# Gripping the strands of a dockerin domain-containing protein

How does a small protein hold on to a surface made largely of β-strands? Their backbone asks for hydrogen-bond partners, while their side chains mix greasy groups with charges of both signs. That was the problem posed by this site on a dockerin domain-containing protein from Clostridiales bacterium 43-6.

The target: MGTGCVIKIKQNGSPKEQYTVIVYGDVDGDGTISVLDLISIKRHLLKQTLLTGNSYISANVDREANGSVNVIDLLKVKKHLLKMIQIRQN

The starting design, a 90-residue minibinder: QEIAELDGNFYLEFYNPTKEPIIERLRIERRGGERRVTIVSASRARRAEKEYERIARERGRRRVDVFPVEVIKNGKLLHRGRLVVVEREQ

Backbone model:
């Protein structure tokens, strides 16, 4: 289960609420943080393919209050892939 | 009231053909009126069930609430399961 999945909560057999899943660093939504996610952030920063919606939220792994997807997010994903850090999900 | 108003850890249990549930620990938060779910960790089977019971006892509850759920991606059903909500860990 990865970024972009929708969890539909049912009550009495009917939909009641839904939530969108965000896995920080899992930009393509396959449930893992991989080199493909690093490439997606890089393409965003180079303005080649801009991230939007849930993919953008997921790419903002630094999560500063007013933060945007920037080079720090790219670095954190790279460090995660090198096993230097784990991207926090909380 | 709403699940999104609970701050803490939530467990999503998937029904799968192996008869062992896949348990994902979720954080639900509301940001700017949007509901988001972050996957914090994943675990399997019997240990995760004991974790439910331990958390419930520590909070003075056996279990908080159990909701049937569907997990959807790209308009397609991926899994059915249940969302087990426990009170926030301190």
């Amino acid at each position: 289960m990865g970024t972009g999945c929708v969890i539909k909560i049912k009550q009495n057999g009917s939909p009641k609420e839904q939530y969108t899943v965000i896995v920080y660093g899992d930009v393509d939504g396959d449930g893992t943080i991989s080199v493909l996610d690093l490439i997606s952030i890089k393409r965003h920063l180079l303005k080649q393919t801009l991230l939007t919606g849930n993919s953008y939220i997921s790419a903002n792994v630094d999560r500063e209050a007013n933060g945007s997807v920037n080079v720090i997010d790219l670095l954190k994903v790279k460090k995660h892939l090198l096993k230097m850090i784990q991207i926090r999900q909380n | 009231q709403e699940i999104a108003e609970l701050d803490g850890n939530f467990y999503l249990e998937f029904y799968n053909p192996t008869k062992e549930p896949i348990i994902e620990r979720l954080r639900i938060e509301r940001r700017g009126g949007e509901r988001r779910v972050t996957i914090v960790s994943a675990s399997r089977a019997r240990r995760a069930e004991k974790e439910y019971e331990r958390i419930a006892r520590e909070r003075g509850r056996r279990r908080v609430d159990v909701f049937p759920v569907e997990v959807i991606k790209n308009g397609k059903l991926l899994h059915r399961g249940r969302l087990v909500v426990v009170e926030r860990e301190q």

Nothing was tested at the bench; every structure and every effect on binding came from a model. In the starting complex, binder strand 3 paired with target T20 and I22, and binder strand 4 with target V6, K8 and K10. Each mutant was made from the working design, the best so far, and compared with it.

## 1. V37->H + F67->M

Predicted affinity was essentially unchanged. Binder H37 kept valine's backbone hydrogen bonds to target T20 and I22 and its contact with Y19, adding I7 and V21. On strand 4, methionine lay against target I9 as phenylalanine had. The extra contacts brought no net benefit, and the starting design stayed.

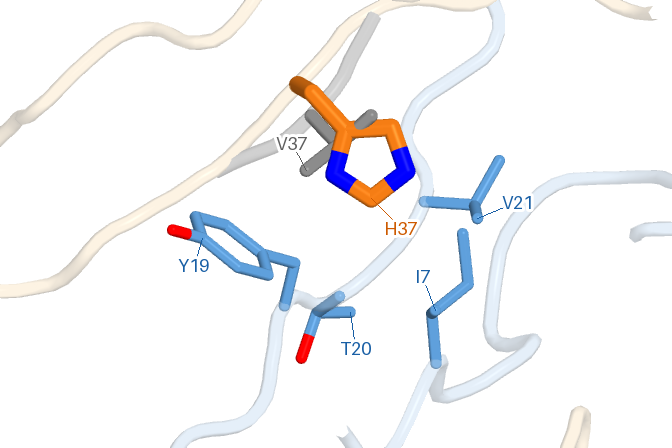
V37->H beside target I7, Y19, T20 and V21, with the old side chain gray, the new one orange and target residues blue. These views use one predicted model apiece and draw its polar contacts as dashes; the text goes by what most predictions agree on, which may be fewer bonds.

## 2. I3->V + P68->W

Again, predicted affinity held steady. In the binder's N-terminal loop, V3 still met target I9 and also reached E17 and Y19. Tryptophan lost proline's packing against target K10 but preserved the backbone hydrogen bond, which needs no particular side chain. Neither substitution was kept.

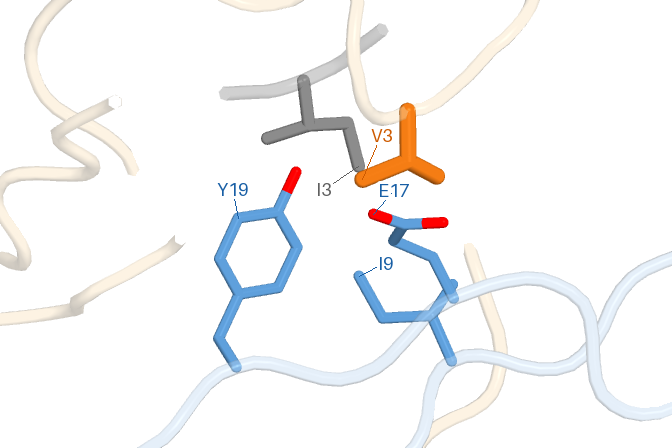
I3->V with target I9, E17 and Y19.

## 3. E24->V + E70->Y

Predicted affinity decreased sharply, and the model could no longer place the binder reliably. Binder E24 had only grazed target M1, whereas E70, on strand 4, had paired with the backbone of target K8 and formed a salt bridge with K10. Tyrosine cannot supply that charge, making position 70 the likelier culprit. The mutant was discarded.

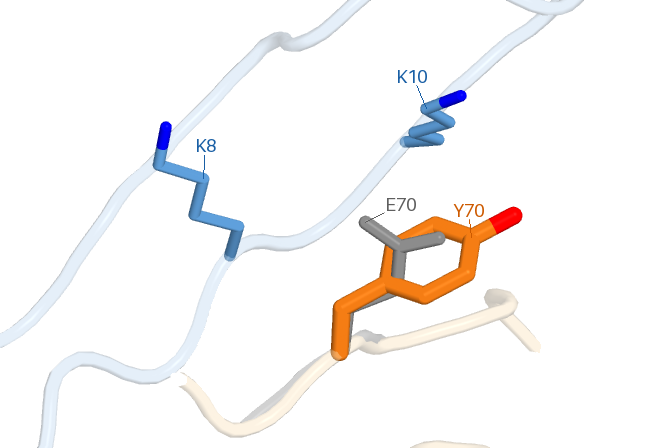
E70->Y near target K8 and K10.

## 4. E2->L + E70->L

This mutant was far less likely to bind, by the model, and was dropped. Removing binder E2 might have eased repulsion from target E17, but leucine at 70 again removed the partner of target K10. With no trustworthy pose to inspect, the shared loss of E70 was the best clue.

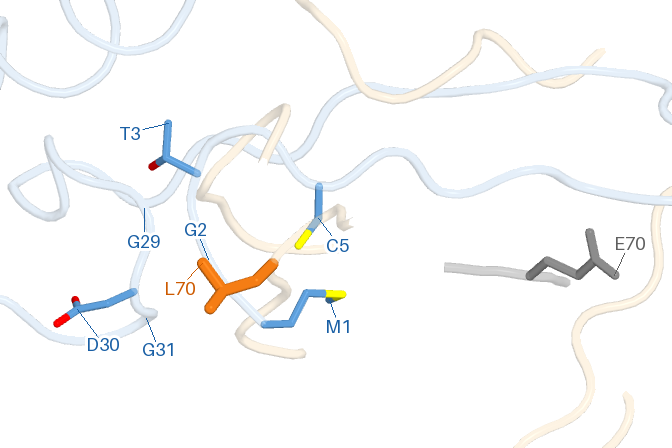
E70->L, laid onto the earlier design's pose, with target M1, C5, G29 and D30 among the residues drawn.

## 5. R31->S + E70->K

Predicted affinity was lower, the pose was uncertain, and the starting design remained. Binder R31 had made no lasting target contact, while lysine at 70 would bring positive charge toward target K8 and K10. Aromatic, aliphatic and basic replacements had now all accompanied losses, suggesting a need for the acid, although none was tested alone.

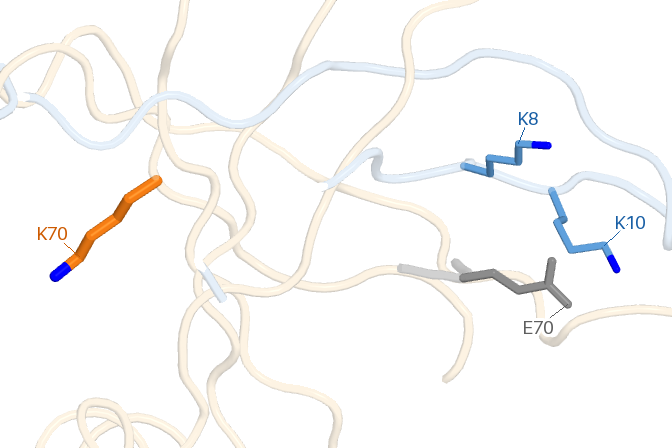
E70->K, laid onto the earlier design's pose, near target K8 and K10.

## 6. I3->V + A4->L

The pair was expected to leave affinity about the same. This time binder V3 had no persistent contact, and L4 merely brushed target E17, whereas alanine's backbone had hydrogen-bonded to Y19. These loop contacts therefore seemed dispensable here. Neither substitution went forward.

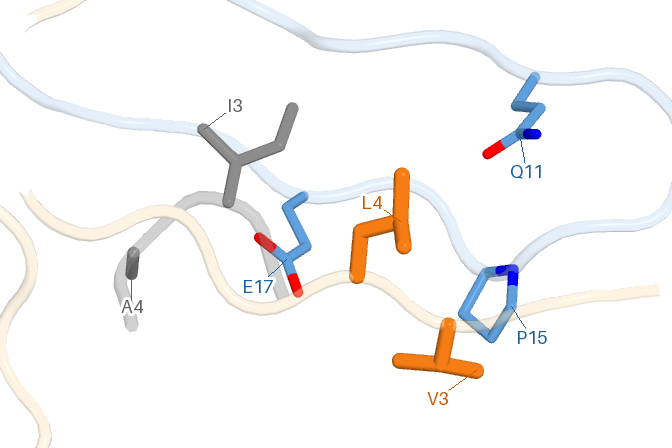
I3->V + A4->L, with the old binder laid onto the new pose, near target Q11, P15 and E17.

## 7. R36->E + V71->I

Predicted affinity decreased, and no dependable pose emerged. Binder R36, on strand 3, had rested against target I22 and I57, and V71, on strand 4, against M1 and C5. Glutamate offers less hydrocarbon and the opposite charge, while isoleucine adds bulk. Either could have been responsible, and both were set aside.

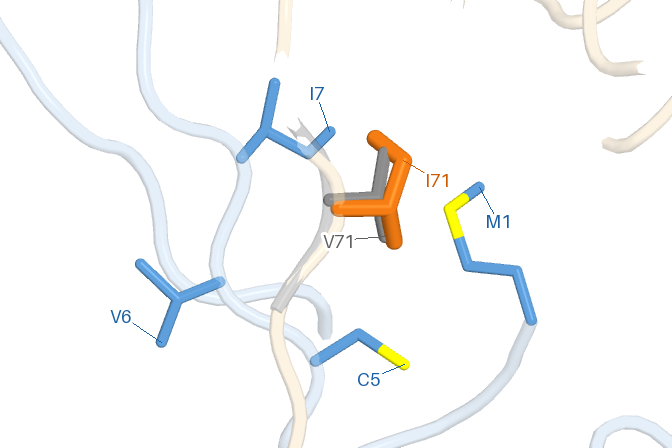
V71->I with target M1, C5, V6 and I7.

## 8. R31->M + A42->P

Predicted affinity increased, and this mutant became the working design. Neither position, on strand 2 and in a loop respectively, touched the target consistently before or after. Binder E2 no longer sat near target E17, but the direct contacts did not explain the gain. Proline may have stiffened its loop.

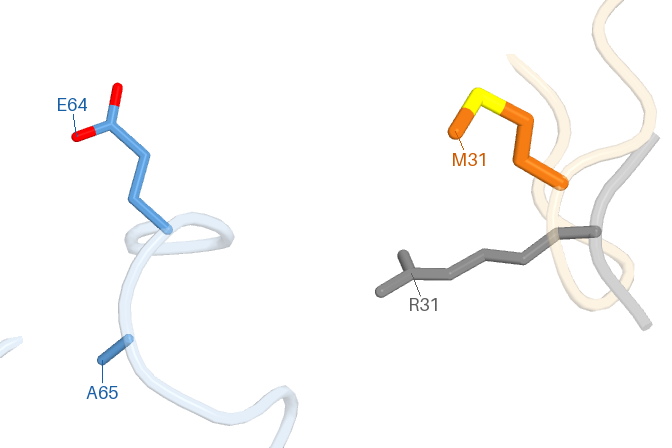
R31->M with target E64 and A65.

## 9. Y11->F + I28->L

These substitutions were expected to enhance affinity, and both were kept. Binder position 11, on strand 1, stayed clear of the target, while L28, on strand 2, met target Y19 as isoleucine had. Binder V37 gained contact with target I7, so a subtle repacking was plausible, even though binder E2 and R27 now approached like charges on the target.

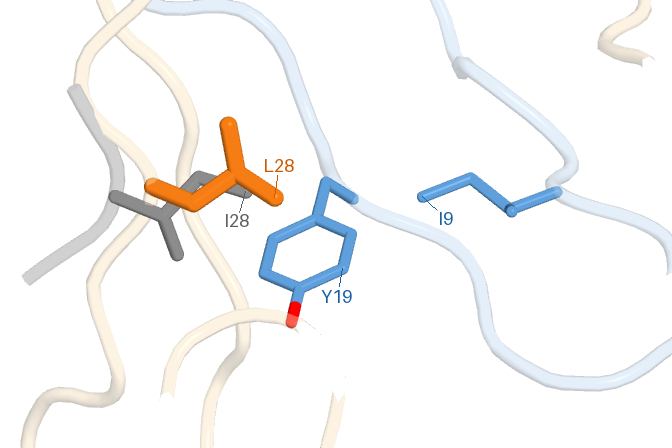
I28->L with target I9 and Y19.

## 10. R27->I + V71->A

Predicted affinity was much lower, so the working design stood. Binder R27, despite lying near target R63, had hydrogen-bonded to the backbone of Q89 and leaned on N90; isoleucine only skimmed N90. Alanine at 71 scarcely reached target M1 and C5, presumably leaving that patch underfilled. The binder's N-terminal loop also lost hydrogen bonds to target E17 and Y19, so the blame could not be assigned.

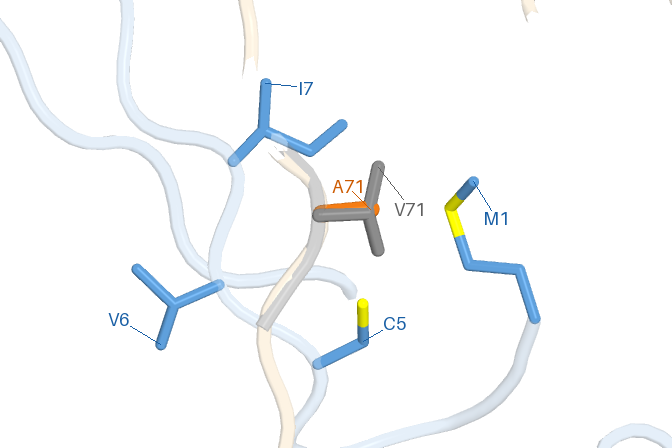
V71->A with target M1, C5, V6 and I7.

## 11. R36->F + V37->Y

By the model, this mutant was much less likely to bind, and it was rejected. Binder F36 added target T20 and I22 to arginine's contact with I57. Y37 kept the backbone pairing and touched target I7 and Y19, but lost V21. The contacts gave no clear explanation; adjacent aromatic rings may have strained strand 3, although histidine had been tolerated at 37.

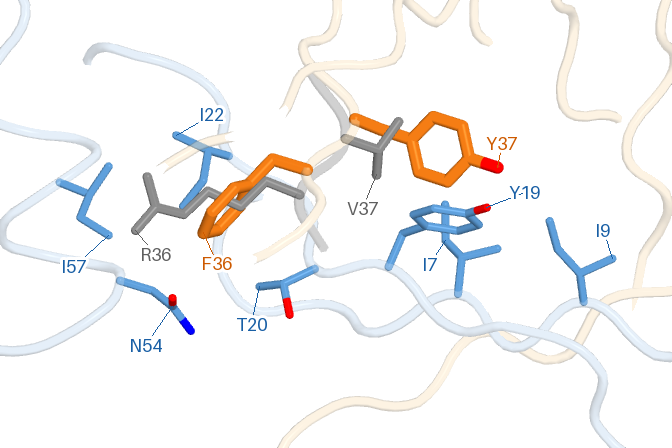
R36->F + V37->Y with target residues including I7, Y19, T20, I22 and I57.

## 12. P68->Q + I72->K

Predicted affinity hardly moved. Binder Q68 gave up packing against target K10, and K72 placed a like charge beside target K8 while still lying along it. Both retained their backbone hydrogen bonds, to K10 and V6 respectively, which probably mattered more than their side chains. The working design was unchanged.

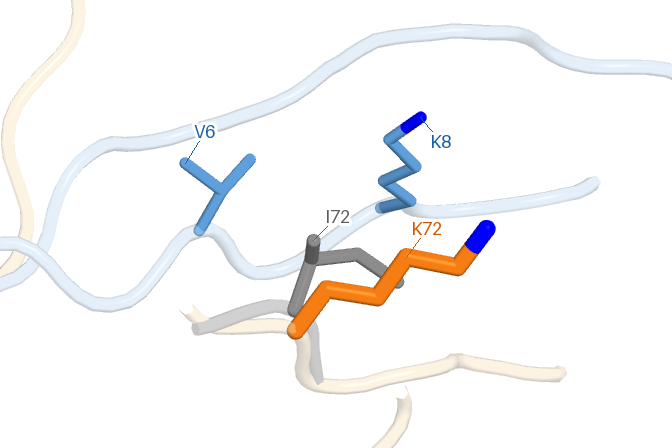
I72->K with target V6 and K8.

## 13. I3->Q + R36->E

The pair was expected to reduce affinity greatly and left the binding mode unresolved. Binder I3 had contacted target I9, K16 and E17, and R36 had contacted I57. Because the loop had tolerated change before and R36->E had already accompanied a loss, suspicion fell mainly on the glutamate. Neither was retained.

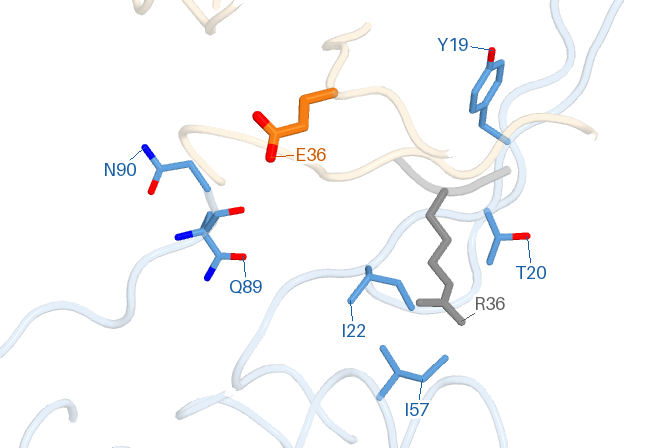
R36->E, laid onto the earlier design's pose, with target residues including T20, I22 and I57.

## 14. F14->Y

Predicted affinity was higher, and Y14 joined the working design. Here the gain belonged to a single substitution, on binder strand 1. Both rings lay against target M1, and no new hydrogen bond to the target appeared. The hydroxyl may have suited a partly exposed position, but the contacts left the reason open.

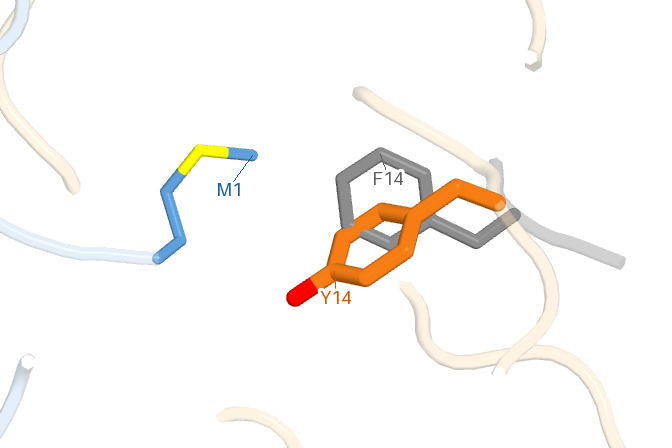
F14->Y beside target M1.

## 15. L28->I + V69->E

Predicted affinity decreased steeply, with no credible pose, and the mutant was abandoned. Isoleucine at binder 28 merely restored the starting residue beside target Y19. V69, on strand 4, had nestled against target I7 and I9, where glutamate would bury a charge among hydrocarbons. That was the more probable cause.

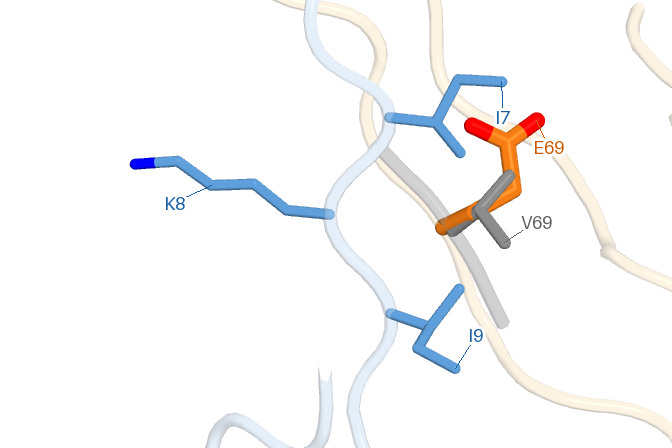
V69->E with target I7, K8 and I9.

## 16. E2->D + V37->A

This mutant was more likely to bind, by the model, and became the working design. Binder D2 remained near the like charge of target E17. A37 lost contact with target Y19 but kept V21 and the backbone bonds to T20 and I22. Next door, binder R35 gained a salt bridge to target E17, and R36 a hydrogen bond to Y24. Perhaps the smaller side chain let strand 3 settle, though the aspartate may have contributed.

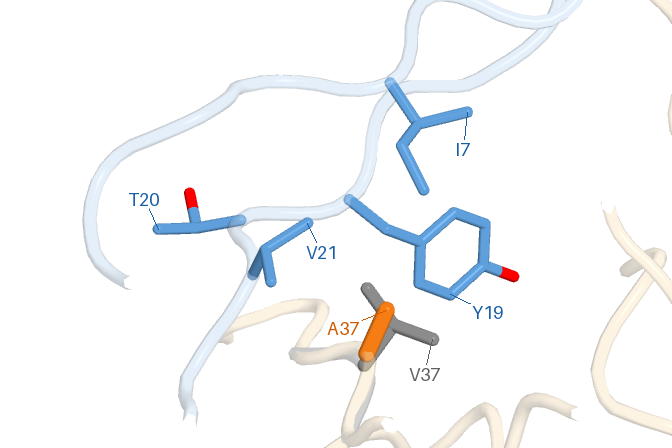
V37->A with target I7, Y19, T20 and V21.

## 17. I72->Y + K73->R

Predicted affinity stayed about level. Binder Y72 preserved the backbone bond to target V6 and the contact with K8. R73, like lysine, touched target C5 and hydrogen-bonded to the backbone of G29, now also packing against it. Binder R36, however, lost its bond to target Y24. Neither substitution was adopted.

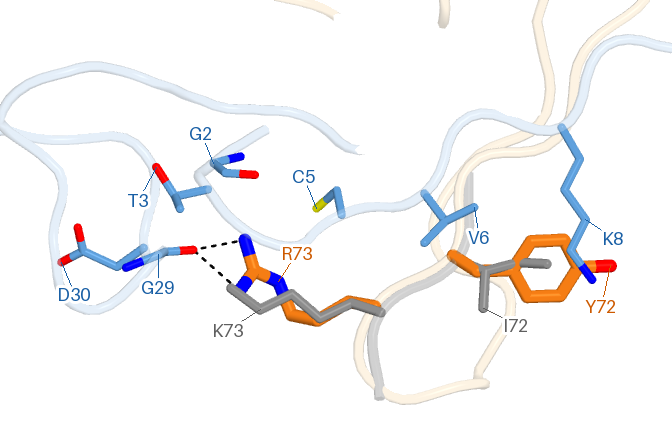
I72->Y + K73->R with target residues including C5, V6, K8 and G29.

## What the predictions favored

The best design was mutant 16, carrying E2->D + Y11->F + F14->Y + I28->L + R31->M + V37->A + A42->P. Its predicted affinity was much higher than at the start, and its interface was modelled with confidence.

Its sequence: QDIAELDGNFFLEYYNPTKEPIIERLRLERMGGERRATIVSPSRARRAEKEYERIARERGRRRVDVFPVEVIKNGKLLHRGRLVVVEREQ

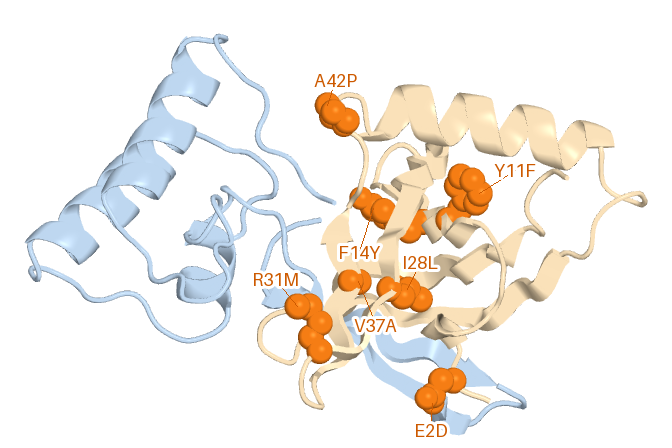
The whole final complex, with the target pale blue, the binder pale orange and side chains that differ from the start as orange spheres.

The predictions favored backbone pairing through binder strands 3 and 4. On strand 4, they favored an acid at 70 facing target K10, with medium-sized hydrophobic residues at 69, against target I7 and I9, and at 71, against M1 and C5. Positions 68 and 72 accepted varied side chains while keeping their backbone bonds.

On strand 3, the preferred arrangement had arginines at 35, near target E17, and 36, near I22, Y24 and I57, followed by alanine at 37. Binder I39, never varied, covered target M1, V21 and V23. Alongside, the model favored tyrosine at 14 against target M1, and leucine at 28 against Y19.

Most of these preferences were inferred from paired substitutions. With that caution, the predictions argued against removing the acid at 70, placing one at 36 or 69, shrinking 71 along with replacing R27, or putting large aromatic rings at both 36 and 37.